The target was the bacterial transcriptional activator HlyU: MESKEAIAALLALGQRTRLDAYRLLLEQGPDGLRVTEISKRLGVNISTMSRHLGHLERTGLLHSWRLEREVIYAVDDNGIQQLMNFLTENCCRANPATCKWADHPSEK

The starting design was a 72-residue minibinder: SIEDLSMEERLDLLLEAMEGDMADFRRKMEAVKDSPNAWELMIRHFLEFADKFNAKAQEYMSDKDLDDYADQ

The two are predicted to dock like this:
């Protein structure tokens, strides 16, 4: 995950509804939830919820599939793993301007 | 005023404001990386960091800013 992509994913979680949705889906596990169920649990109308879930998917934090005419969202393990790796170990390689978050020395 | 700053300038201020929490997050991640339940602990620390980031982001960036950067 490149630094610009990682920052975009982190900023996607900077919005309350998206963080709440992400947390709910983490708790649900790999089976995921229907968009209608996420909307119901968070009290957010379905069109707004669909937009937020699509945003999270575009950043790589969620993935989706169809089951019988419905869309299911779940946490993408690769996406969160890449973001955590960026935040801890690799943030300096792709964008030196963001390296003040890393305690790692600059490479070359 | 924060209204007079560009979105990139506000992002820079947010990232600066989060430096302490980021350092704390990194220390916690390093402390658990070799534990038998490292993944569960790392997720827990990530969610704690995400909560702090979310709260701080509301001080520096509007919902529009957060959407615009992510959409490119």
């Amino acid at each position: 995950m490149e630094s610009k992509e990682a920052i975009a994913a982190l900023l996607a979680l900077g919005q309350r509804t998206r963080l709440d949705a992400y947390r709910l889906l983490l708790e649900q596990g790999p089976d995921g939830l229907r968009v209608t169920e996420i909307s119901k649990r968070l009290g957010v109308n379905i069109s707004t919820m669909s937009r937020h879930l699509g945003h999270l998917e575009r950043t790589g934090l969620l993935h989706s599939w169809r089951l019988e005419r419905e869309v299911i969202y779940a946490v993408d393990d690769n996406g969160i793993q890449q973001l955590m790796n960026f935040l801890t170990e690799n943030c300096c390689r792709a964008n030196p301007a963001t390296c003040k978050w890393a305690d790692h020395p600059s490479e070359k | 005023s924060i209204e007079d700053l560009s979105m990139e300038e506000r992002l820079d201020l947010l990232l600066e404001a989060m430096e302490g929490d980021m350092a704390d997050f990194r220390r916690k991640m390093e402390a658990v990386k070799d534990s038998p339940n490292a993944w569960e602990l790392m997720i827990r620390h990530f969610l704690e960091f995400a909560d702090k980031f979310n709260a701080k982001a509301q001080e520096y960036m509007s919902d529009k800013d957060l959407d615009d950067y992510a959409d490119q």

The site on HlyU was mostly helical. One side was a hydrophobic surface formed by Ile80, Leu83, Met84 and Leu87, with Trp101 on a nearby loop. The other ran from Ile7 through Gly14 and Gln15 toward Arg18, Arg23 and His55. The binder laid its first helix mainly against the hydrophobic side, its second across both, and its third against the stretch leading to Arg18 and His55.

The structures and outcomes were all computed rather than measured, so every effect on binding is a prediction. Each design was made from, and compared with, the best one so far, which I call the reference.

Assuming the binder acquired Met29 to Leu, the complex was predicted to be about as stable as before. The methionine, in helix 1, had rested on the target's Met84 and Thr88, whereas leucine met target Trp101, which in turn lost the binder's Leu15 and Met22. One set of hydrophobic contacts seems to have been traded for another, and the starting design remained the reference.

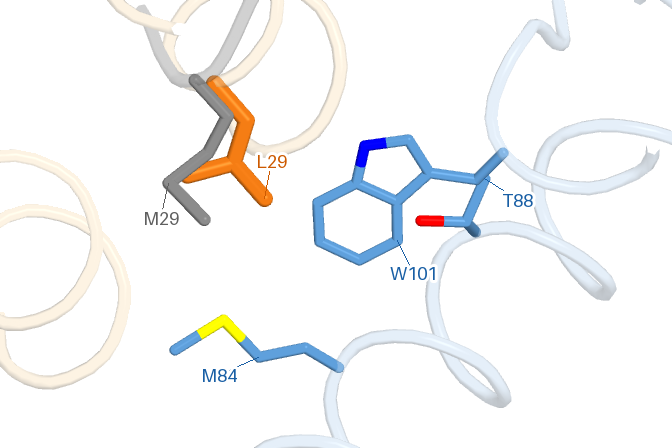
Met29 to Leu, with the old side chain in gray, the new one in orange, and target Met84, Thr88 and Trp101 in blue. The close-ups each come from a single predicted structure, whose polar contacts are dashed; only those that persist from model to model count as bonds in the text.

The thing to know about Ala70 to Leu is that it strengthened the modelled interaction. From helix 3, alanine had reached only the target's His55. Leucine kept that contact and extended to target Ala8, Leu11 and Ala12, although the binder's Tyr69 let go of target Ile7 and Ala8. The larger side chain probably covered nonpolar surface that a methyl group could not reach. This design became the reference.

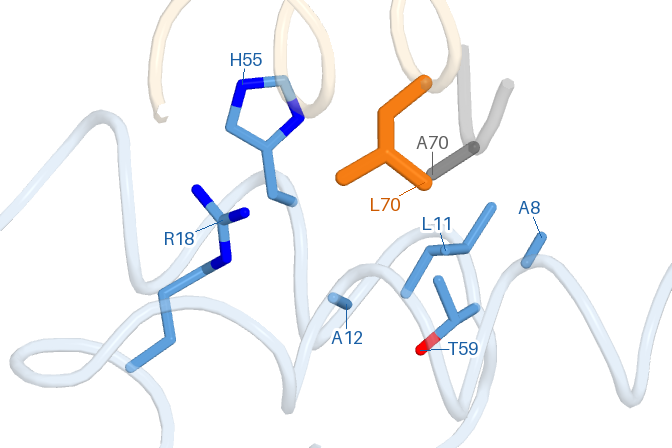
Ala70 to Leu, with target Ala8, Leu11, Ala12, Arg18, His55 and Thr59.

Honestly, the Met42 to Lys mutant looked like an improvement in the prediction. In helix 2, methionine had only grazed the target's Met84, and lysine settled against it, while the binder's Met61 came off target Leu11. No salt bridge appeared, so my guess is that the lysine's methylene groups did the packing while its charged tip stayed solvated. Lys42 was carried forward with Leu70.

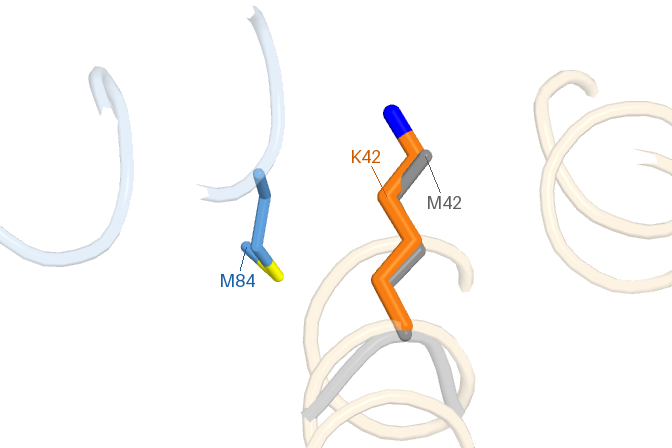
Met42 to Lys, beside target Met84.

The verdict on Asp67 to Leu was a large predicted setback. This helix 3 aspartate had formed salt bridges with the target's Arg18 and Arg51, whereas leucine merely brushed target Arg18 and His55. Some helix 1 packing went as well. A hydrocarbon offers arginines no countercharge, which likely accounted for much of the loss, and Asp67 stayed.

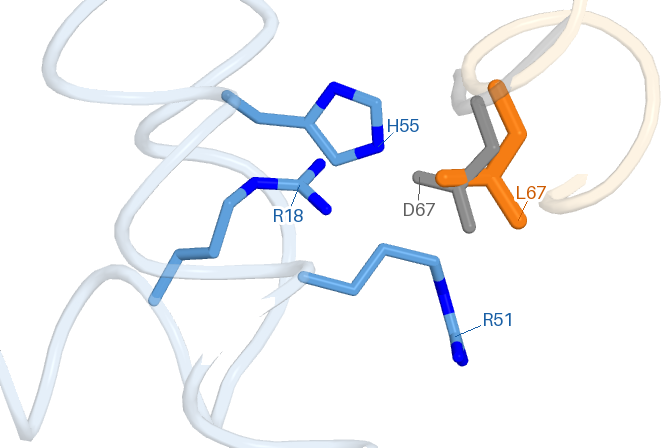
Asp67 to Leu, with target Arg18, Arg51 and His55.

With Ala23 to Glu in the binder, the complex was expected to be about as stable as the reference. The alanine in helix 1 had no consistent partner, and glutamate only just reached the target's Arg93. Opposite charges meeting so loosely at the edge of an interface probably gain little over staying in water. The substitution was not kept.

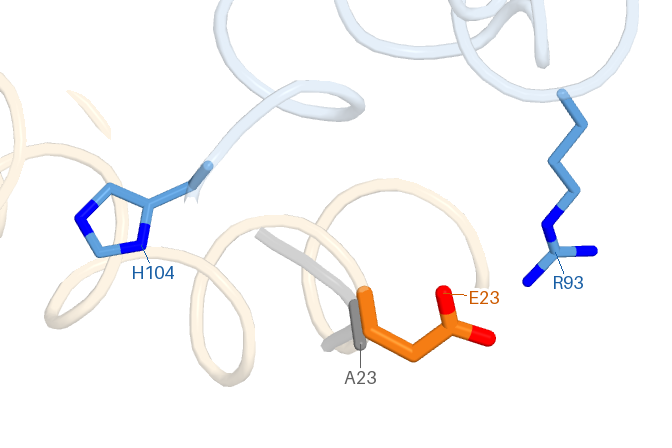
Ala23 to Glu, with target Arg93 and His104.

What Asp63 to Thr did was weaken the predicted interaction. In the reference, this helix 3 aspartate lay against the target's Gln15 and hydrogen-bonded to it, but threonine held no lasting contact. Several binder contacts with target Trp101 also disappeared, despite some new packing along helix 2. The branched threonine may have been unable to place its hydroxyl where the carboxylate had been, and Asp63 was retained.

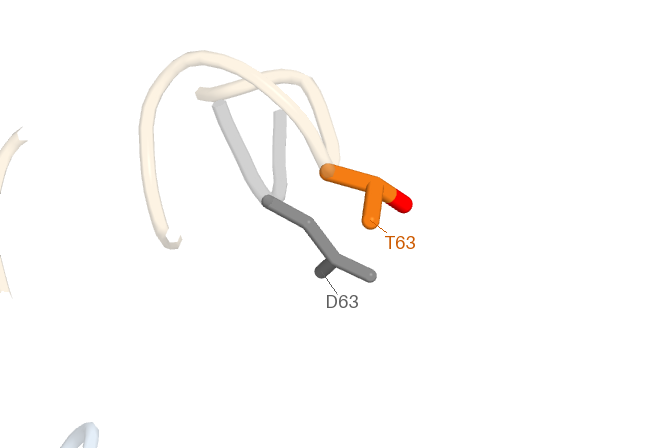
Asp63 to Thr, with the old binder laid onto the new pose and no target residue near enough to draw.

Frankly, the Ala23 to Gly mutant looked like a wash in the models. Neither residue engaged the target steadily. Elsewhere, the binder's Met61 regained target Leu11, and its Asp71 paired again with target Arg58. Glycine usually costs a helix some stability, but no net penalty showed, which fitted a position lying outside the working interface. The reference was unchanged.

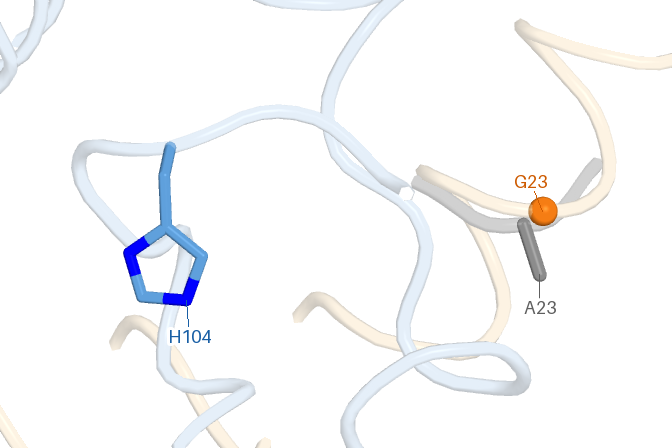
Ala23 to Gly, with target His104.

In short, Asp51 to Pro was a severe setback for computed binding. The aspartate, in the body of helix 2, had made a salt bridge to the target's Arg23. Proline gave that up and leaned on target Leu19, while helix 1 lost contacts with target Trp101. Proline also lacks the amide hydrogen a helix needs, so it probably added backbone strain to the loss of charge. It was dropped.

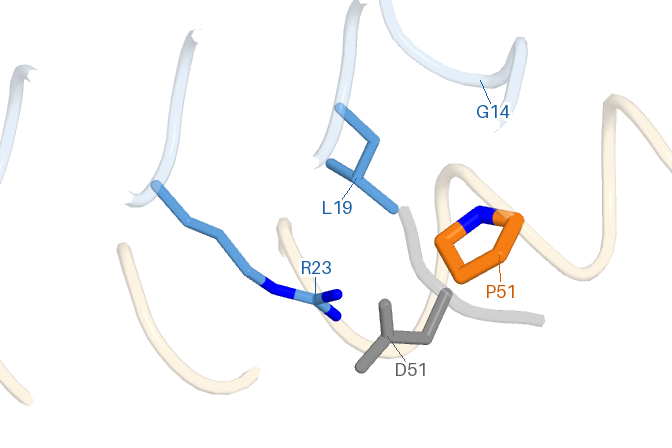
Asp51 to Pro, with target Gly14, Leu19 and Arg23.

Given Asp51 to Val instead, the complex was predicted to be less stable than the reference. Valine made only glancing contact with the target's Leu19 and Arg23, and the binder's Phe53 slipped off target Gly14 and Trp101. With the backbone amide present, the missing salt bridge was the likeliest cause, perhaps compounded by valine's modest helix propensity. The reference stood.

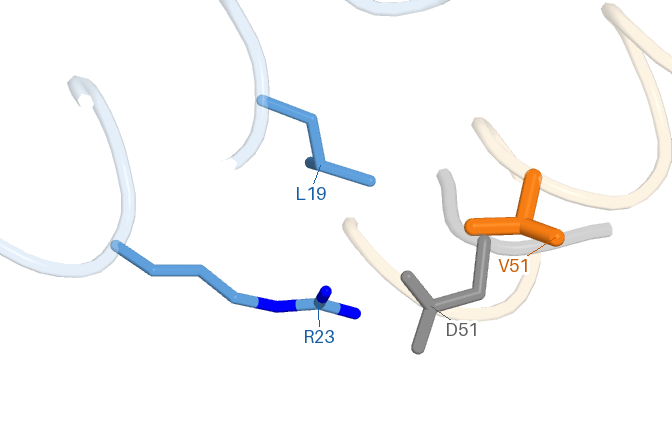
Asp51 to Val, with target Leu19 and Arg23.

The point about Asp51 to Phe is that it weakened the modelled interaction. For all its size, the ring scarcely met the target's Leu19 and Arg23, and the binder's Asn54 and Gln58 lost hydrogen bonds to the backbone of target Leu13 and Gly14, respectively. Uncharged replacements of very different shapes had now all fared worse, suggesting that the pairing with target Arg23 was what mattered. Asp51 stayed.

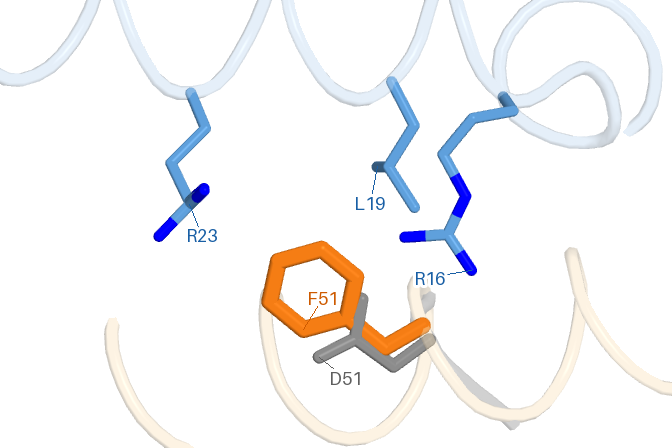
Asp51 to Phe, with target Arg16, Leu19 and Arg23.

To be honest, the Phe49 to Leu mutant looked like a step backward in the prediction. The helix 2 phenylalanine had packed against the target's Trp101, while leucine only skimmed target Leu87. The binder's Leu15 and Met18 also lost contacts with that tryptophan, and its Met22 left target Leu87. I suspect the ring filled out a hydrophobic cluster for which leucine was too small. Phe49 was kept.

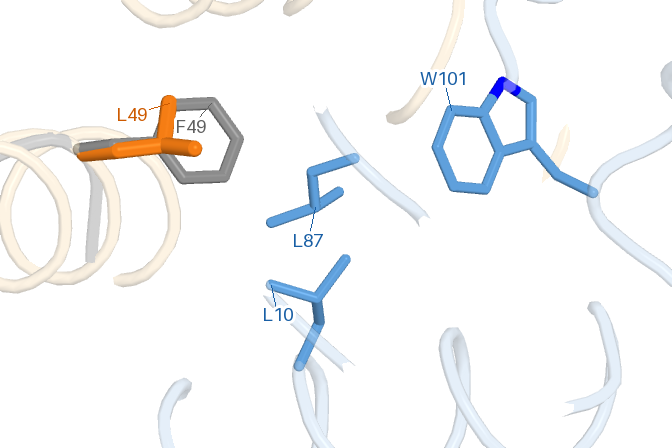
Phe49 to Leu, with target Leu10, Leu87 and Trp101.

On balance, Arg26 to Val was a neutral change for predicted binding. In the reference, this helix 1 arginine lay only loosely against the target's Leu87, Thr88 and Asn90. Valine sat more closely on target Thr88 and Cys91, but the binder's Met18 and Phe53 came away from target Trp101. The gains and losses may have cancelled, and the substitution was set aside.

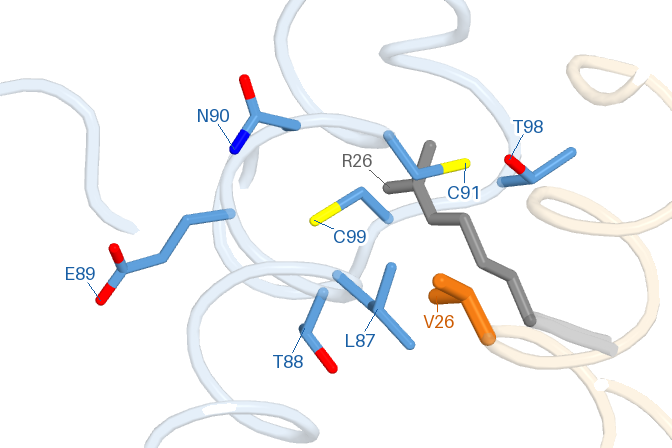
Arg26 to Val, with target residues including Leu87, Thr88, Asn90 and Cys91.

Assuming Glu30 to Lys, the modelled complex was about as stable as before. Neither side chain made persistent contact with the target from this helix 1 position, although the binder's Met61 returned to target Leu11. Even a charge reversal apparently mattered little without a partner nearby, and the reference kept Glu30.

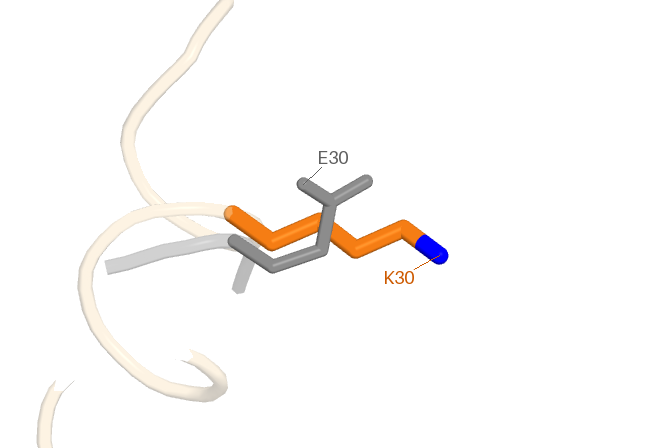
Glu30 to Lys, with no target residue close enough to be drawn.

The thing to know about Leu66 to Tyr is that it greatly weakened the predicted interaction. The helix 3 leucine had fitted against the target's Leu11, Gly14 and Gln15. Tyrosine kept the first two but lost Gln15, and the binder's Leu15 and Met18 parted from target Trp101. Packing over a glycine means lying close to the backbone, so the long, rigid ring may have shifted the binder's seating. Leu66 remained.

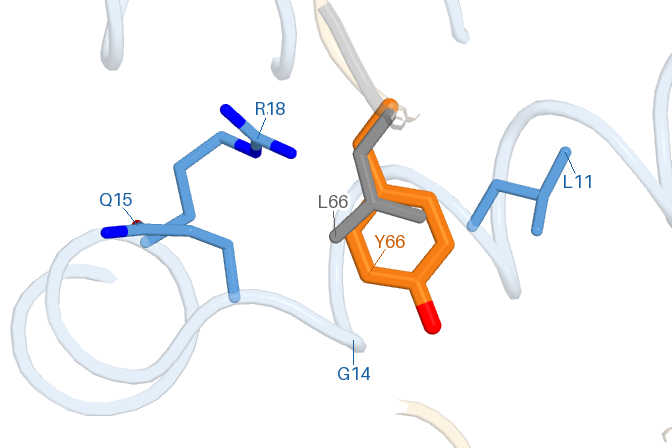
Leu66 to Tyr, with target Leu11, Gly14, Gln15 and Arg18.

Candidly, the Phe46 to Tyr mutant looked like a step backward in the models. From helix 2, phenylalanine had occupied a pocket lined by the target's Leu13, Ile80, Leu83, Met84 and Leu87. Tyrosine gained packing and a hydrogen bond with target Tyr22 but lost Leu13 and Leu87. That bond presumably did not repay the lost packing and the cost of burying a hydroxyl, so Phe46 stayed.

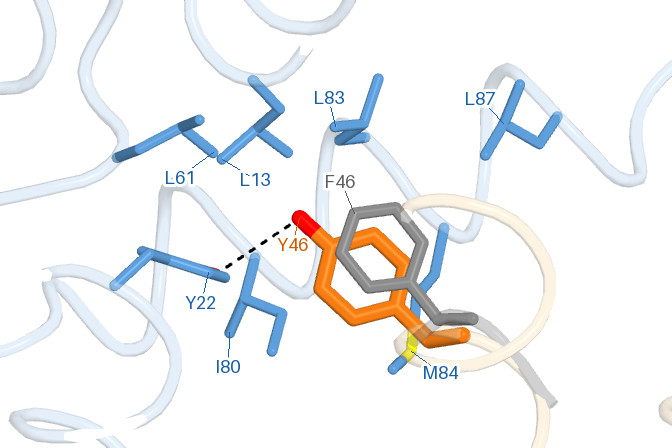
Phe46 to Tyr, with target residues including Leu13, Tyr22, Ile80, Leu83, Met84 and Leu87.

The summary for Trp39 to Gln was a neutral change in computed binding. The helix 2 tryptophan had covered the target's Ile80, Gln81 and Met84, and glutamine replaced this with a hydrogen bond to Gln81. The binder's Lys42 lost target Met84, while its Arg26 gained a hydrogen bond to the backbone of target Trp101. Polar contacts seemed able to stand in for packing here, but the reference did not change.

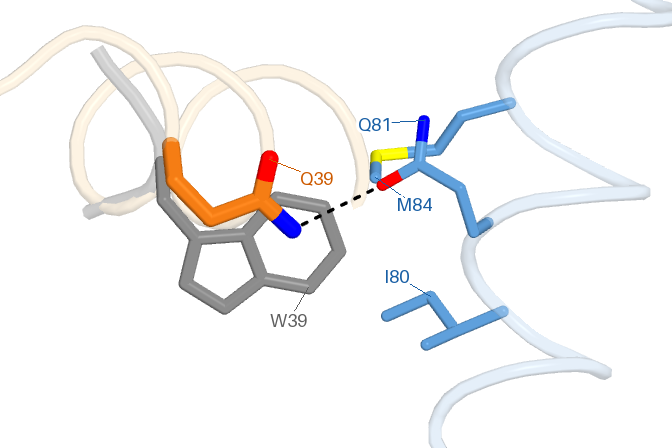
Trp39 to Gln, with target Ile80, Gln81 and Met84.

Once the binder acquired Ile43 to Phe, the complex was predicted to be far less stable. Isoleucine, in helix 2, had touched the target's Ile80, and phenylalanine added target Leu26 and Met84, so the local contacts alone did not explain the result. However, the binder's Trp39 lost target Ile80, and helix 1 lost contacts with target Trp101, hinting that the ring crowded the interface. It was not kept.

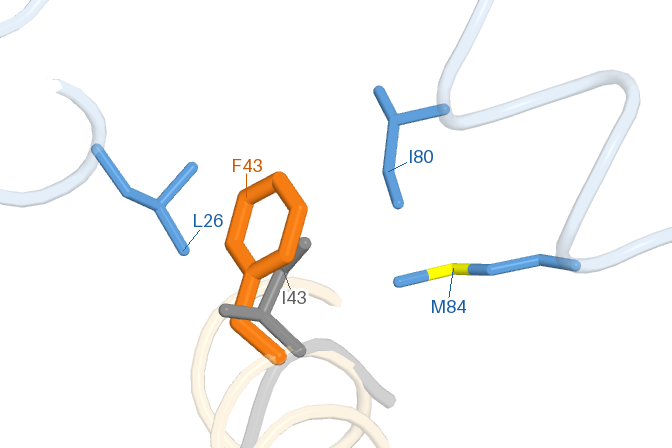
Ile43 to Phe, with target Leu26, Ile80 and Met84.

What to know about Asn54 to Gln is that it strengthened the modelled interaction. The helix 2 asparagine had hydrogen-bonded to the backbone of the target's Leu13, Gly14 and Gln15 while resting on Gly14 and Leu19. Glutamine gave up those bonds and lay along target Gly14, Gln15, Arg16 and Leu19, and the binder's Gln58 lost its own bond to target Gly14. The extra methylene may have allowed a broader, more relaxed fit, though the contacts left the reason uncertain. This design became the reference.

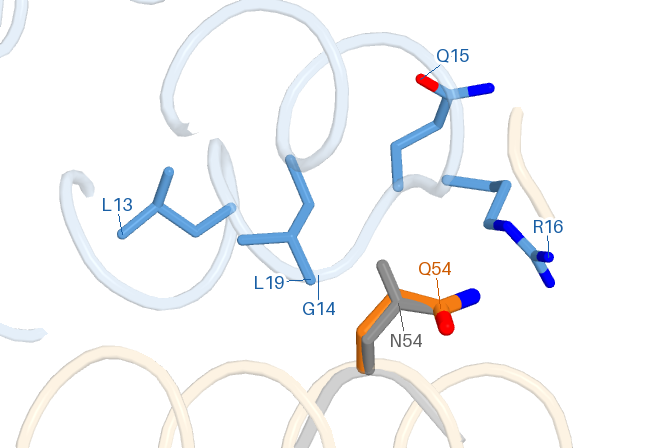
Asn54 to Gln, with target Leu13, Gly14, Gln15, Arg16 and Leu19.

The best design overall combined Met42 to Lys, Asn54 to Gln and Ala70 to Leu. It was predicted to bind far better than the start, and its interface was modelled with confidence.

Its sequence was: SIEDLSMEERLDLLLEAMEGDMADFRRKMEAVKDSPNAWELKIRHFLEFADKFQAKAQEYMSDKDLDDYLDQ

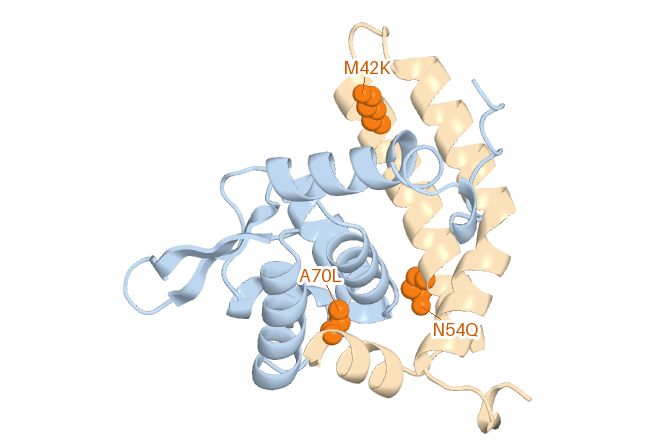
The whole final complex, with the target in pale blue, the binder in pale orange and the side chains that differ from the start as orange spheres.

Taken together, the predictions favored a closely fitted hydrophobic core. The binder's Phe46 sat in the pocket between target Leu13 and Leu87, supported by Ile43 and Phe49 on the same binder helix. In helix 3, leucines at 66 and 70 suited the target surface from Ala8 to Gln15. The binder's Phe25 and Phe53 also packed at the interface but were never varied. Contacts with target Trp101 thinned in many poorer designs, but also in some neutral ones, so they were an imperfect guide.

Around that core, the models favored aspartates at binder positions 51, 63 and 67, facing target Arg23, Gln15 and Arg18, respectively. They also preferred long polar side chains able to pack at two positions, lysine at 42 against target Met84 and glutamine at 54 across the turn around target Gln15. Binder positions 23, 26, 29, 30 and 39 tolerated the substitutions tried. The predictions argued against removing those carboxylates, putting proline into helix 2, shrinking Phe49, adding a hydroxyl to Phe46, or placing an aromatic ring at 43 or 66.